Client: The target is the SymE family type I addiction module toxin from Serratia microhaemolytica: MNTLKYNHDQLGNCIPVLSIEGKDITKAGFTSNAVYVIDKLDTALMLTLLEDEEDIKTVICNCRNNHNQDIALDTVAESGELYLAGEWLIETGLAGQPLDIFVTQGEVIVERAVA

The starting nanobody, numbered sequentially along its chain, is: QVQLQESGGGLVQAGGSLRLSCAASGRNTFLVAIGWFRQAPGKEREFVTAISADGSPTNYADSVKGRFTISRDNAKNTAYLQMNSLKPEDTAVYYCAGGFSSRTTTAERYHYWGQGTQVTVSS

Here is the predicted structure of the unmutated complex.
């Protein structure tokens, strides 16, 4: 069962965490240090690989200009882990719910599991 | 999240021109790529063209090269499809789509979609 967990940041604050890993993630192209965008939808998170350097630059430029938007950029950890952390995870409505994780080439979608 | 709305469709004679617009609205209107797809009756949806955020067209389907031109105005959050030298086989519902990969022609990689606008080219 996939659920949000909680951990502590460097200052000791309790923060929500979602960690996604496995062979399916790696096969989908989410390899160590790969860059992806996080798109916060109403009831889901969509993670999309950025394979083109110009696309990466475009997202970086947008993030610098728009600090409170529904998108963010991150990298796959050296361990192969997609590690998402922060209070913003609570705002997605994913806390306290079983989660479904869907993986396709270059894309991961996280949403609440259907009852 | 972004909402896309197409406009500019209609009836036009063969050899004519039409300009479609795709307006992005909502809380966050940023997209790495805006693409156009079309679907003729009884056929699968097909890729037409796409443009990146920097204004560079990324691809054109062979069937429209030299006749269609994609552009975007980021200040207006709008992409345009200029369709020239229209043929009856261009008749379709045209869909605007948005995503974060500028080099894909695969519809499944575009996550935001408009409702479509009808283009009919009469002979």
């Amino acid at each position: 069962m996939n659920t949000l967990k909680y951990n502590h940041d460097q200052l000791g604050n309790c923060i929500p965490v979602l960690s996604i890993e496995g062979k399916d993630i790696t096969k989908a192209g989410f390899t160590s240090n790969a860059v992806y965008v996080i798109d916060k939808l109403d009831t889901a998170l969509m993670l999309t690989l950025l394979e083109d350097e110009e696309d990466i630059k475009t997202v970086i430029c947008n993030c610098r200009n728009n600090h409170n938007q529904d998108i963010a950029l991150d990298t796959v950890a050296e361990s192969g882990e997609l590690y998402l952390a922060g209070e913003w995870l609570i705002e997605t409505g994913l806390a306290g719910q079983p989660l479904d994780i869907f993986v396709t080439q270059g894309e991961v979608i996280v949403e609440r599991a259907v009852a | 999240q972004v909402q896309l709305q197409e406009s500019g469709g209609g009836l036009v004679q063969a050899g004519g021109s039409l300009r479609l617009s795709c307006a992005a609205s909502g809380r966050n209107t940023f997209l790495v790529a805006i693409g156009w797809f079309r679907q003729a009756p009884g056929k699968e949806r097909e890729f037409v063209t796409a443009i990146s955020a920097d204004g560079s067209p990324t691809n054109y389907a062979d069937s429209v090269k030299g006749r269609f031109t994609i552009s975007r105005d980021n200040a207006k959050n709008t992409a345009y499809l200029q369709m020239n030298s229209l043929k009856p086989e261009d008749t379709a519902v045209y869909y605007c789509a948005g995503g974060f990969s500028s080099r894909t022609t695969t519809a499944e990689r575009y996550h935001y979609w408009g409702q479509g606008t009808q283009v009919t080219v009469s002979s």

Consultant: Every structure and binding outcome here is a computer prediction, not a measurement.

Client: My colleague thinks F100I, in the binder's CDR3, binds more poorly than our reference, the starting design. Is that so?

Consultant: Yes, it is predicted to bind more weakly. An aromatic ring gives way to a branched aliphatic side chain, but neither design has a reliable placement on the target, so contacts cannot explain the drop.

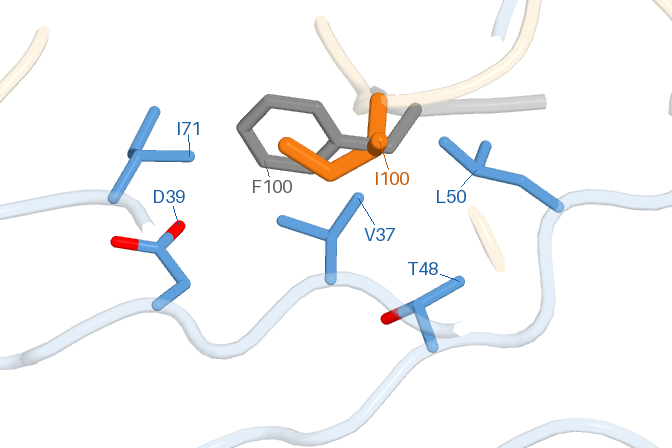
F100I near target V37, D39 and T48, with the old side chain gray, the new one orange and target residues blue. Here and below, any dashes link polar atoms that lie close in one sampled model; the text follows the consensus of the predictions, so the two can differ.

Client: What verdict would you give F100R+S101F+R103K?

Consultant: Unfavourable; predicted binding goes down. This candidate moves the ring along CDR3 and adds a positive charge. Its position on the target stays uncertain, and no single mutation can be blamed.

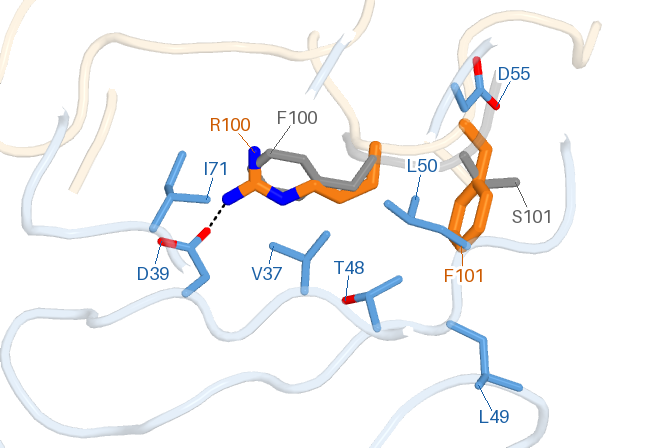
F100R and S101F near target D39, T48, L50 and D55.

Client: Does V32I+S101R bind more tightly than the reference?

Consultant: No, predicted binding is essentially unchanged. A slightly larger hydrophobic residue in CDR1 and a new charge in CDR3 leave the binding mode unresolved. We keep the starting design.

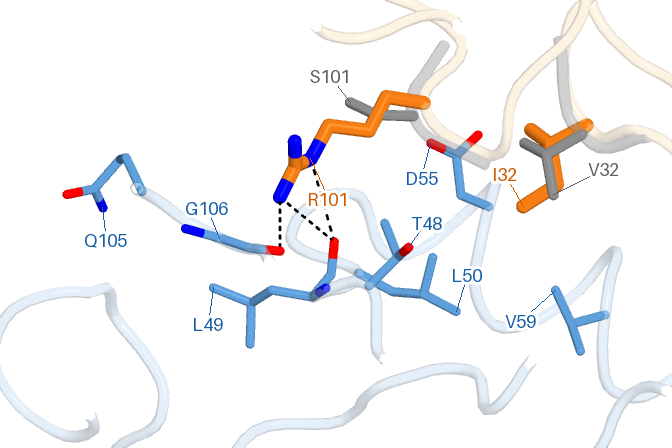
V32I and S101R near target T48, L50, D55 and V59.

Client: Does S102V+R109F gain or lose affinity?

Consultant: It loses predicted affinity. Both mutations replace polar CDR3 side chains with hydrophobic ones, but without a dependable complex I cannot tie the loss to an interaction.

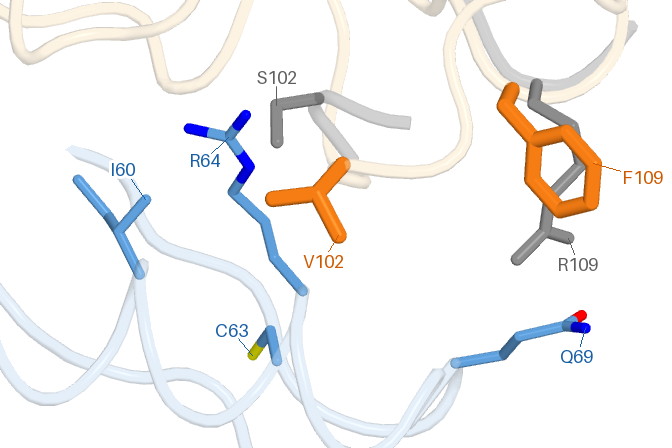
S102V and R109F in an overlay of the two designs, with target I60, C63, R64 and Q69.

Client: Does R27K+Y112N retain, exceed or fall short of the reference's binding?

Consultant: It falls short in the prediction. CDR1 keeps its positive charge while CDR3 loses an aromatic ring. The docking is again too uncertain to say which matters.

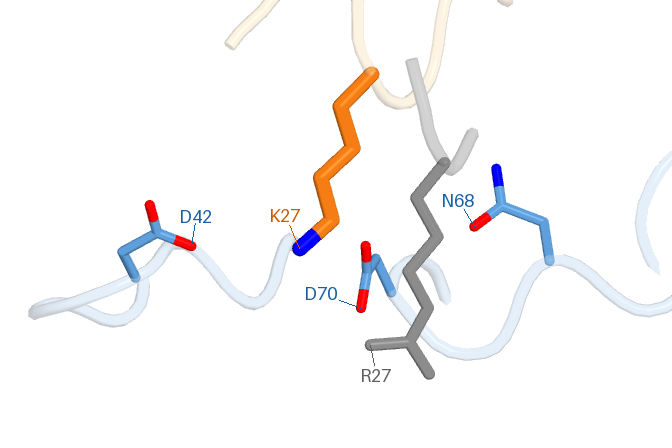
R27K near target D42, N68 and D70.

Client: Is R27G+H111T likely to gain or lose affinity?

Consultant: It is expected to lose affinity. Glycine removes a charged CDR1 side chain, and threonine replaces an imidazole in CDR3. There are no trustworthy contacts to compare.

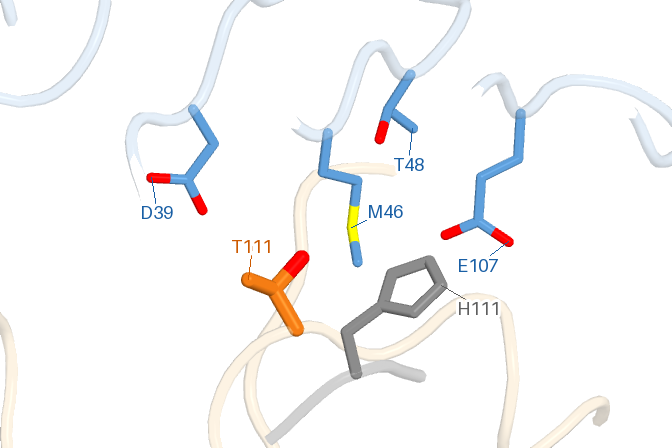
H111T near target D39, M46, T48 and E107.

Client: Is my colleague right that R27H+N28I+Y112K binds more poorly than the reference?

Consultant: Yes, according to the prediction. CDR1 becomes less polar and a CDR3 tyrosine becomes a charged lysine. No clear binding mode emerges, so the cause stays open.

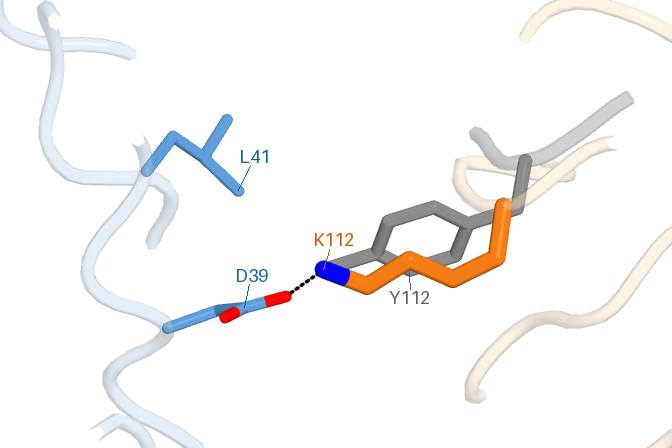
Y112K near target D39 and L41.

Client: What is your verdict on F100Y?

Consultant: Favourable; predicted binding goes up, and this becomes the reference. With phenylalanine the binder has no settled placement. Y100 lies against target V37, D39, T48 and I71, and hydrogen bonds to D39. The hydroxyl is the only addition, so I infer that it anchors the ring at a spot combining nonpolar surface with a carboxylate. Neither phenylalanine nor isoleucine can offer that bond.

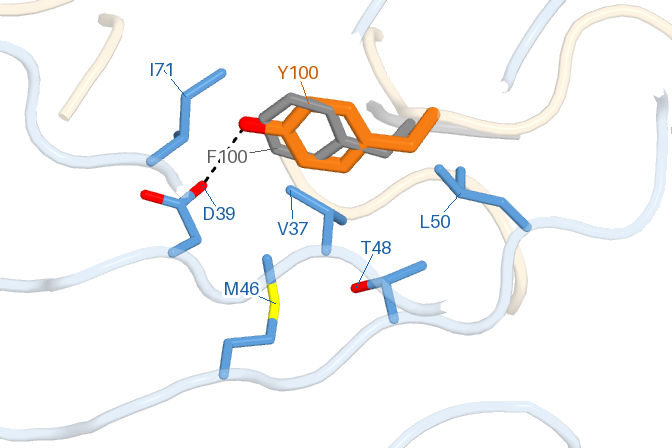
F100Y near target V37, D39, T48 and I71.

Client: Does R27D+A53D+S102D bind more tightly than this reference?

Consultant: No; predicted binding is far weaker, and the defined complex is lost. In the reference, binder R27 forms salt bridges with target D42 and D70, S102 hydrogen bonds to target D55, and A53 in CDR2 grazes target T58. Adding carboxylates against such an acidic surface probably causes repulsion, though their effects cannot be separated.

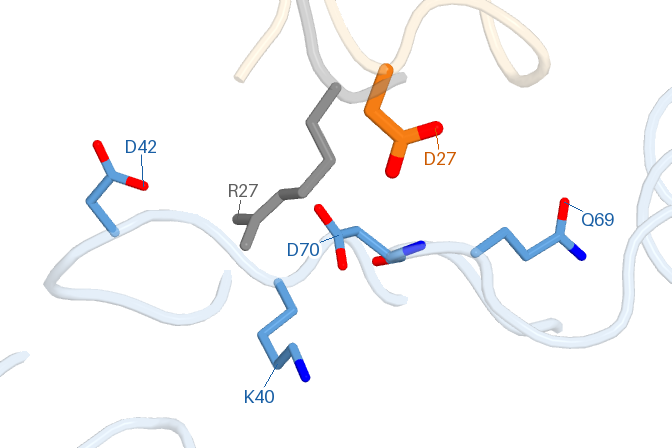
R27D in an overlay of the two designs, with target K40, D42 and D70.

Client: Explain whether R27K+R103L+Y112F gains or loses affinity.

Consultant: It loses a great deal of predicted affinity, along with any reliable placement. Leucine cannot keep binder R103's salt bridge to target D52, and phenylalanine lacks the hydroxyl for Y112's hydrogen bond to target D39. Lysine keeps R27's charge but may not reproduce its pairing with target D42 and D70. Any of these could contribute.

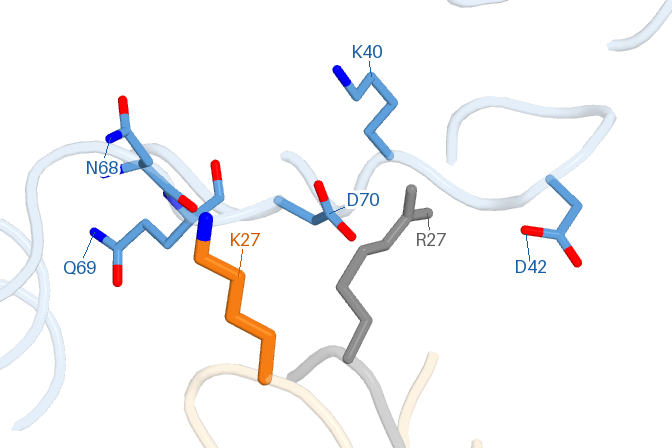
R27K in an overlay of the two designs, with target D42, N68 and D70.

Client: Does T29V retain, exceed or fall short of the reference's binding?

Consultant: Its predicted binding falls short, and the docking becomes uncertain. Valine swaps threonine's hydroxyl for a methyl group in CDR1. Binder T29 has no stable contact with the target, so the contacts do not account for this.

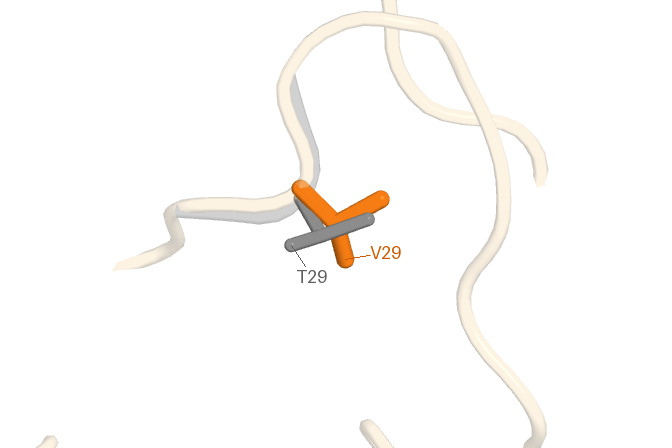
T29V, with no target residue close enough to be drawn.

Client: Assess whether S52T+S101F is likely to gain or lose affinity.

Consultant: It is predicted to gain, and becomes the reference. Binder S101 only brushes target D55, whereas F101 rests against target T48 and L50, while Y100 gives up its own contact with T48. Position 52 in CDR2 makes no lasting contact as serine or threonine. Covering nonpolar surface with the new ring is a plausible reason, but the mutations arrive together, and S101F also belongs to an earlier, weaker candidate lacking Y100.

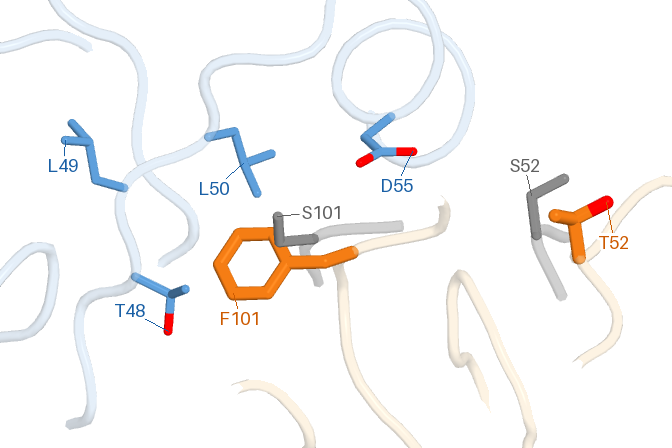
S52T and S101F near target T48, L50 and D55.

Client: My colleague expects S102N to bind more poorly than the reference. Do you agree?

Consultant: Yes, predicted binding is much poorer, with no dependable complex left. Binder S102 hydrogen bonds to target D55 through both backbone and side chain. Asparagine is also polar but is larger, so this single mutation suggests that the site needs serine's compact geometry. That fits the losses in candidates carrying valine or aspartate here.

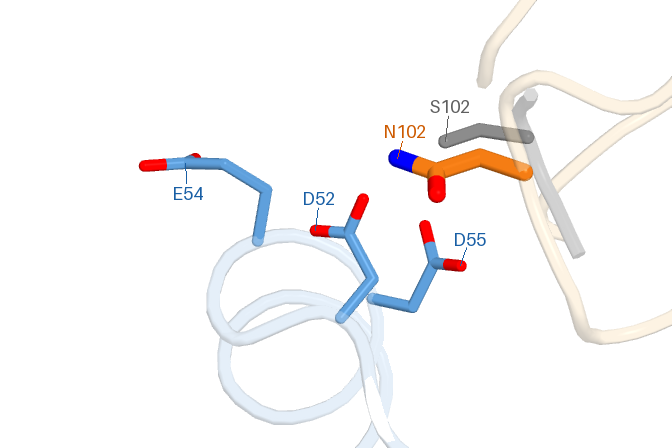
S102N in an overlay of the two designs, with target D52, E54 and D55.

Client: How would you judge F30I+V32I+S102Y?

Consultant: Very unfavourable; predicted binding drops sharply and the placement becomes unreliable. Binder F30 covers T58, V59 and N62 on a target helix, plus I71, while V32 sits against target D55 and T58. Isoleucine may cover less at 30 and crowd at 32. Tyrosine also puts bulk where S102 bonds to D55, which could be enough, given the asparagine result.

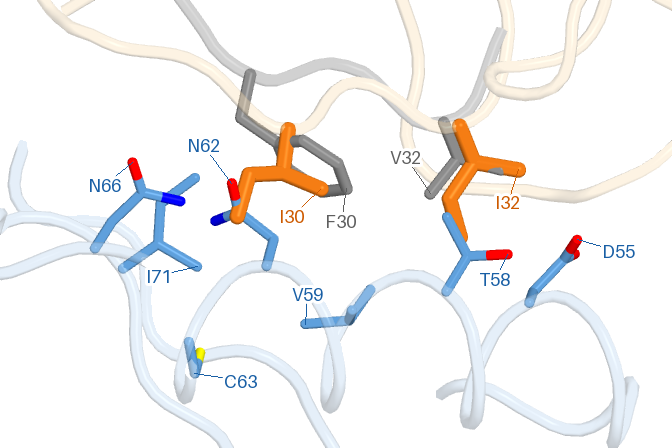
F30I and V32I in an overlay of the two designs, with target D55, T58, V59, N62 and I71.

Client: Does N28T+Y112L bind the target more tightly?

Consultant: No; it is predicted to bind far more weakly, without a clear binding mode. In the reference, binder N28 leans on target I71 and Y112 hydrogen bonds to target D39. Threonine reshapes the first contact, and leucine's side chain cannot make the second. Every candidate replacing Y112 so far fares worse, though always with other mutations present.

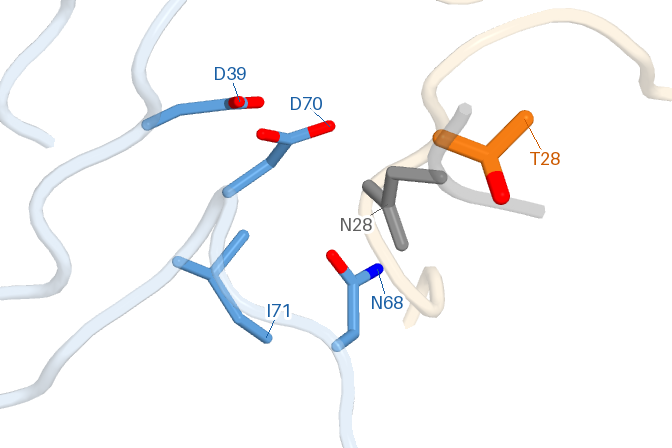
N28T near target D39, N68, D70 and I71.

Client: Does T29V+D54S+R103K gain or lose affinity against the reference?

Consultant: It gains a great deal of predicted affinity and becomes the reference. Binder T29 and D54 have no persistent target contacts. Now V29 meets target I71, and S54 in CDR2 nestles against target E54 and D55, hydrogen bonding to D55 through backbone and side chain. K103 keeps the salt bridge to target D52.

The binder also shifts. Its R27 gains a salt bridge to target D39 and a hydrogen bond to the K40 backbone, and its N28 bonds to the N68 backbone. Binder Q1, V32 and F101 lose contact with target L41, D55 and L50, respectively.

Removing a negative charge may let CDR2 approach the acidic helix, but no candidate isolates D54S. T29V alone lowers predicted binding in an earlier background, so its value may depend on its companions.

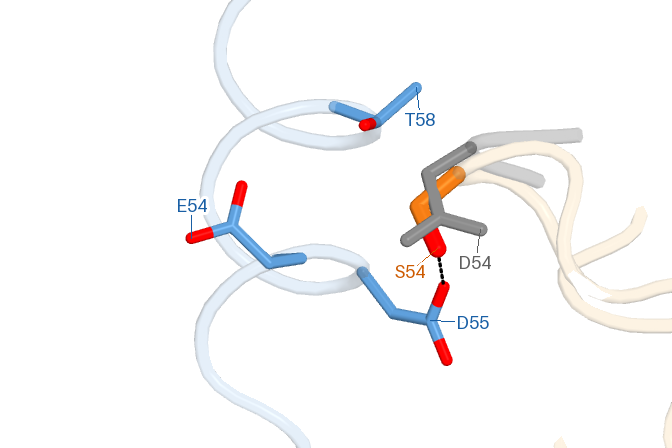
D54S in an overlay of the two designs, with target E54, D55 and T58.

Client: Does S54Q+K103D+H111Y retain, exceed or fall short of that binding?

Consultant: It falls far short in the prediction, and no settled complex remains. Aspartate turns binder K103's salt bridge with target D52 into a likely repulsion. Glutamine may be too long where S54 meets target E54 and D55. Tyrosine may disturb H111's contact with target M46 and hydrogen bond to E107. Their shares of the loss are unknown.

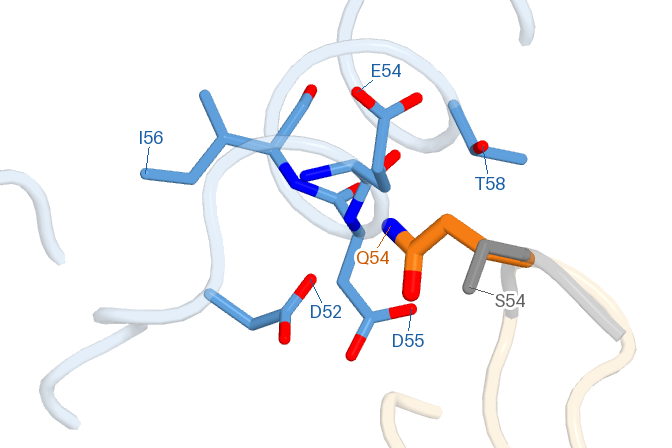
S54Q in an overlay of the two designs, with target D52, E54, D55 and T58.

Client: Is R27N+S54M+F101Y likely to gain or lose affinity?

Consultant: It is expected to lose heavily, and its placement is uncertain. Asparagine cannot make binder R27's salt bridges to target D39 and D70, and methionine lacks S54's hydroxyl for bonding to target D55. Tyrosine adds a hydroxyl where F101 fits against target T48, G106 and E107, though that mutation cannot be judged separately.

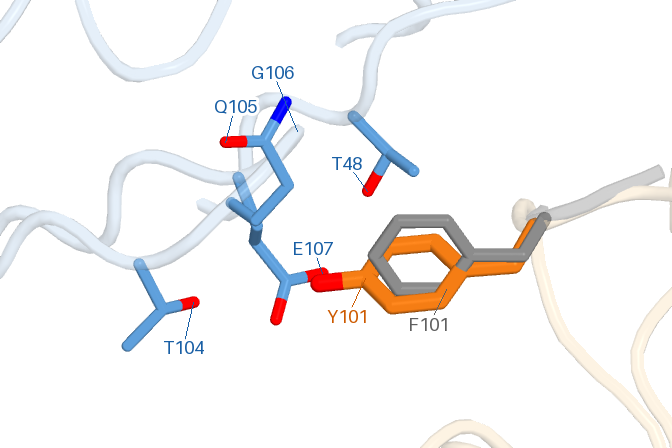
F101Y in an overlay of the two designs, with target T48, G106 and E107.

Client: Which design is best overall?

Consultant: The one carrying T29V+S52T+D54S+F100Y+S101F+R103K. It has a confidently modelled interface and is predicted to bind far better than the starting design. Its sequence is: QVQLQESGGGLVQAGGSLRLSCAASGRNVFLVAIGWFRQAPGKEREFVTAITASGSPTNYADSVKGRFTISRDNAKNTAYLQMNSLKPEDTAVYYCAGGYFSKTTTAERYHYWGQGTQVTVSS

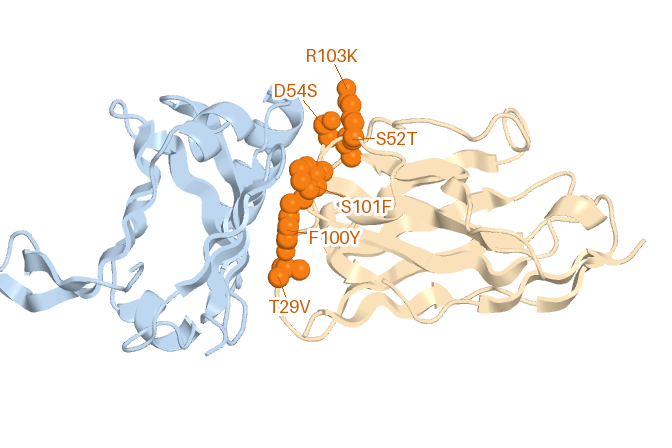
The final complex, with the target pale blue, the binder pale orange and side chains that differ from the start as orange spheres.

Client: What does this target want from a binder?

Consultant: The predictions favor aromatic rings on its nonpolar patches, with hydrogen bond donors and positive charges facing its carboxylates. The clearest case is tyrosine at binder position 100, covering target V37, M46, T48 and I71 while bonding to D39. Binder F101 extends that cover across T48, G106 and E107. Binder V29 meets target I71, F30 lies along the helix at T58, V59 and N62, and V32 touches L50.

Around target D55, they favor small residues: binder T52, S54 and S102 hydrogen bond to it, as does the backbone of A53. Positive side chains suit binder position 27, where arginine pairs with target D39 and D70, and position 103, where lysine or arginine pairs with D52. Binder N28 bonds to target N68 and D70, R109 to the Q105 backbone, H111 to E107 and Y112 to D39.

The predictions argue against enlarging S102 or dropping Y100's hydroxyl. Less certainly, because those mutations come in groups, they disfavor long side chains at 54, replacing R27 or Y112, and placing acidic residues opposite the target's own.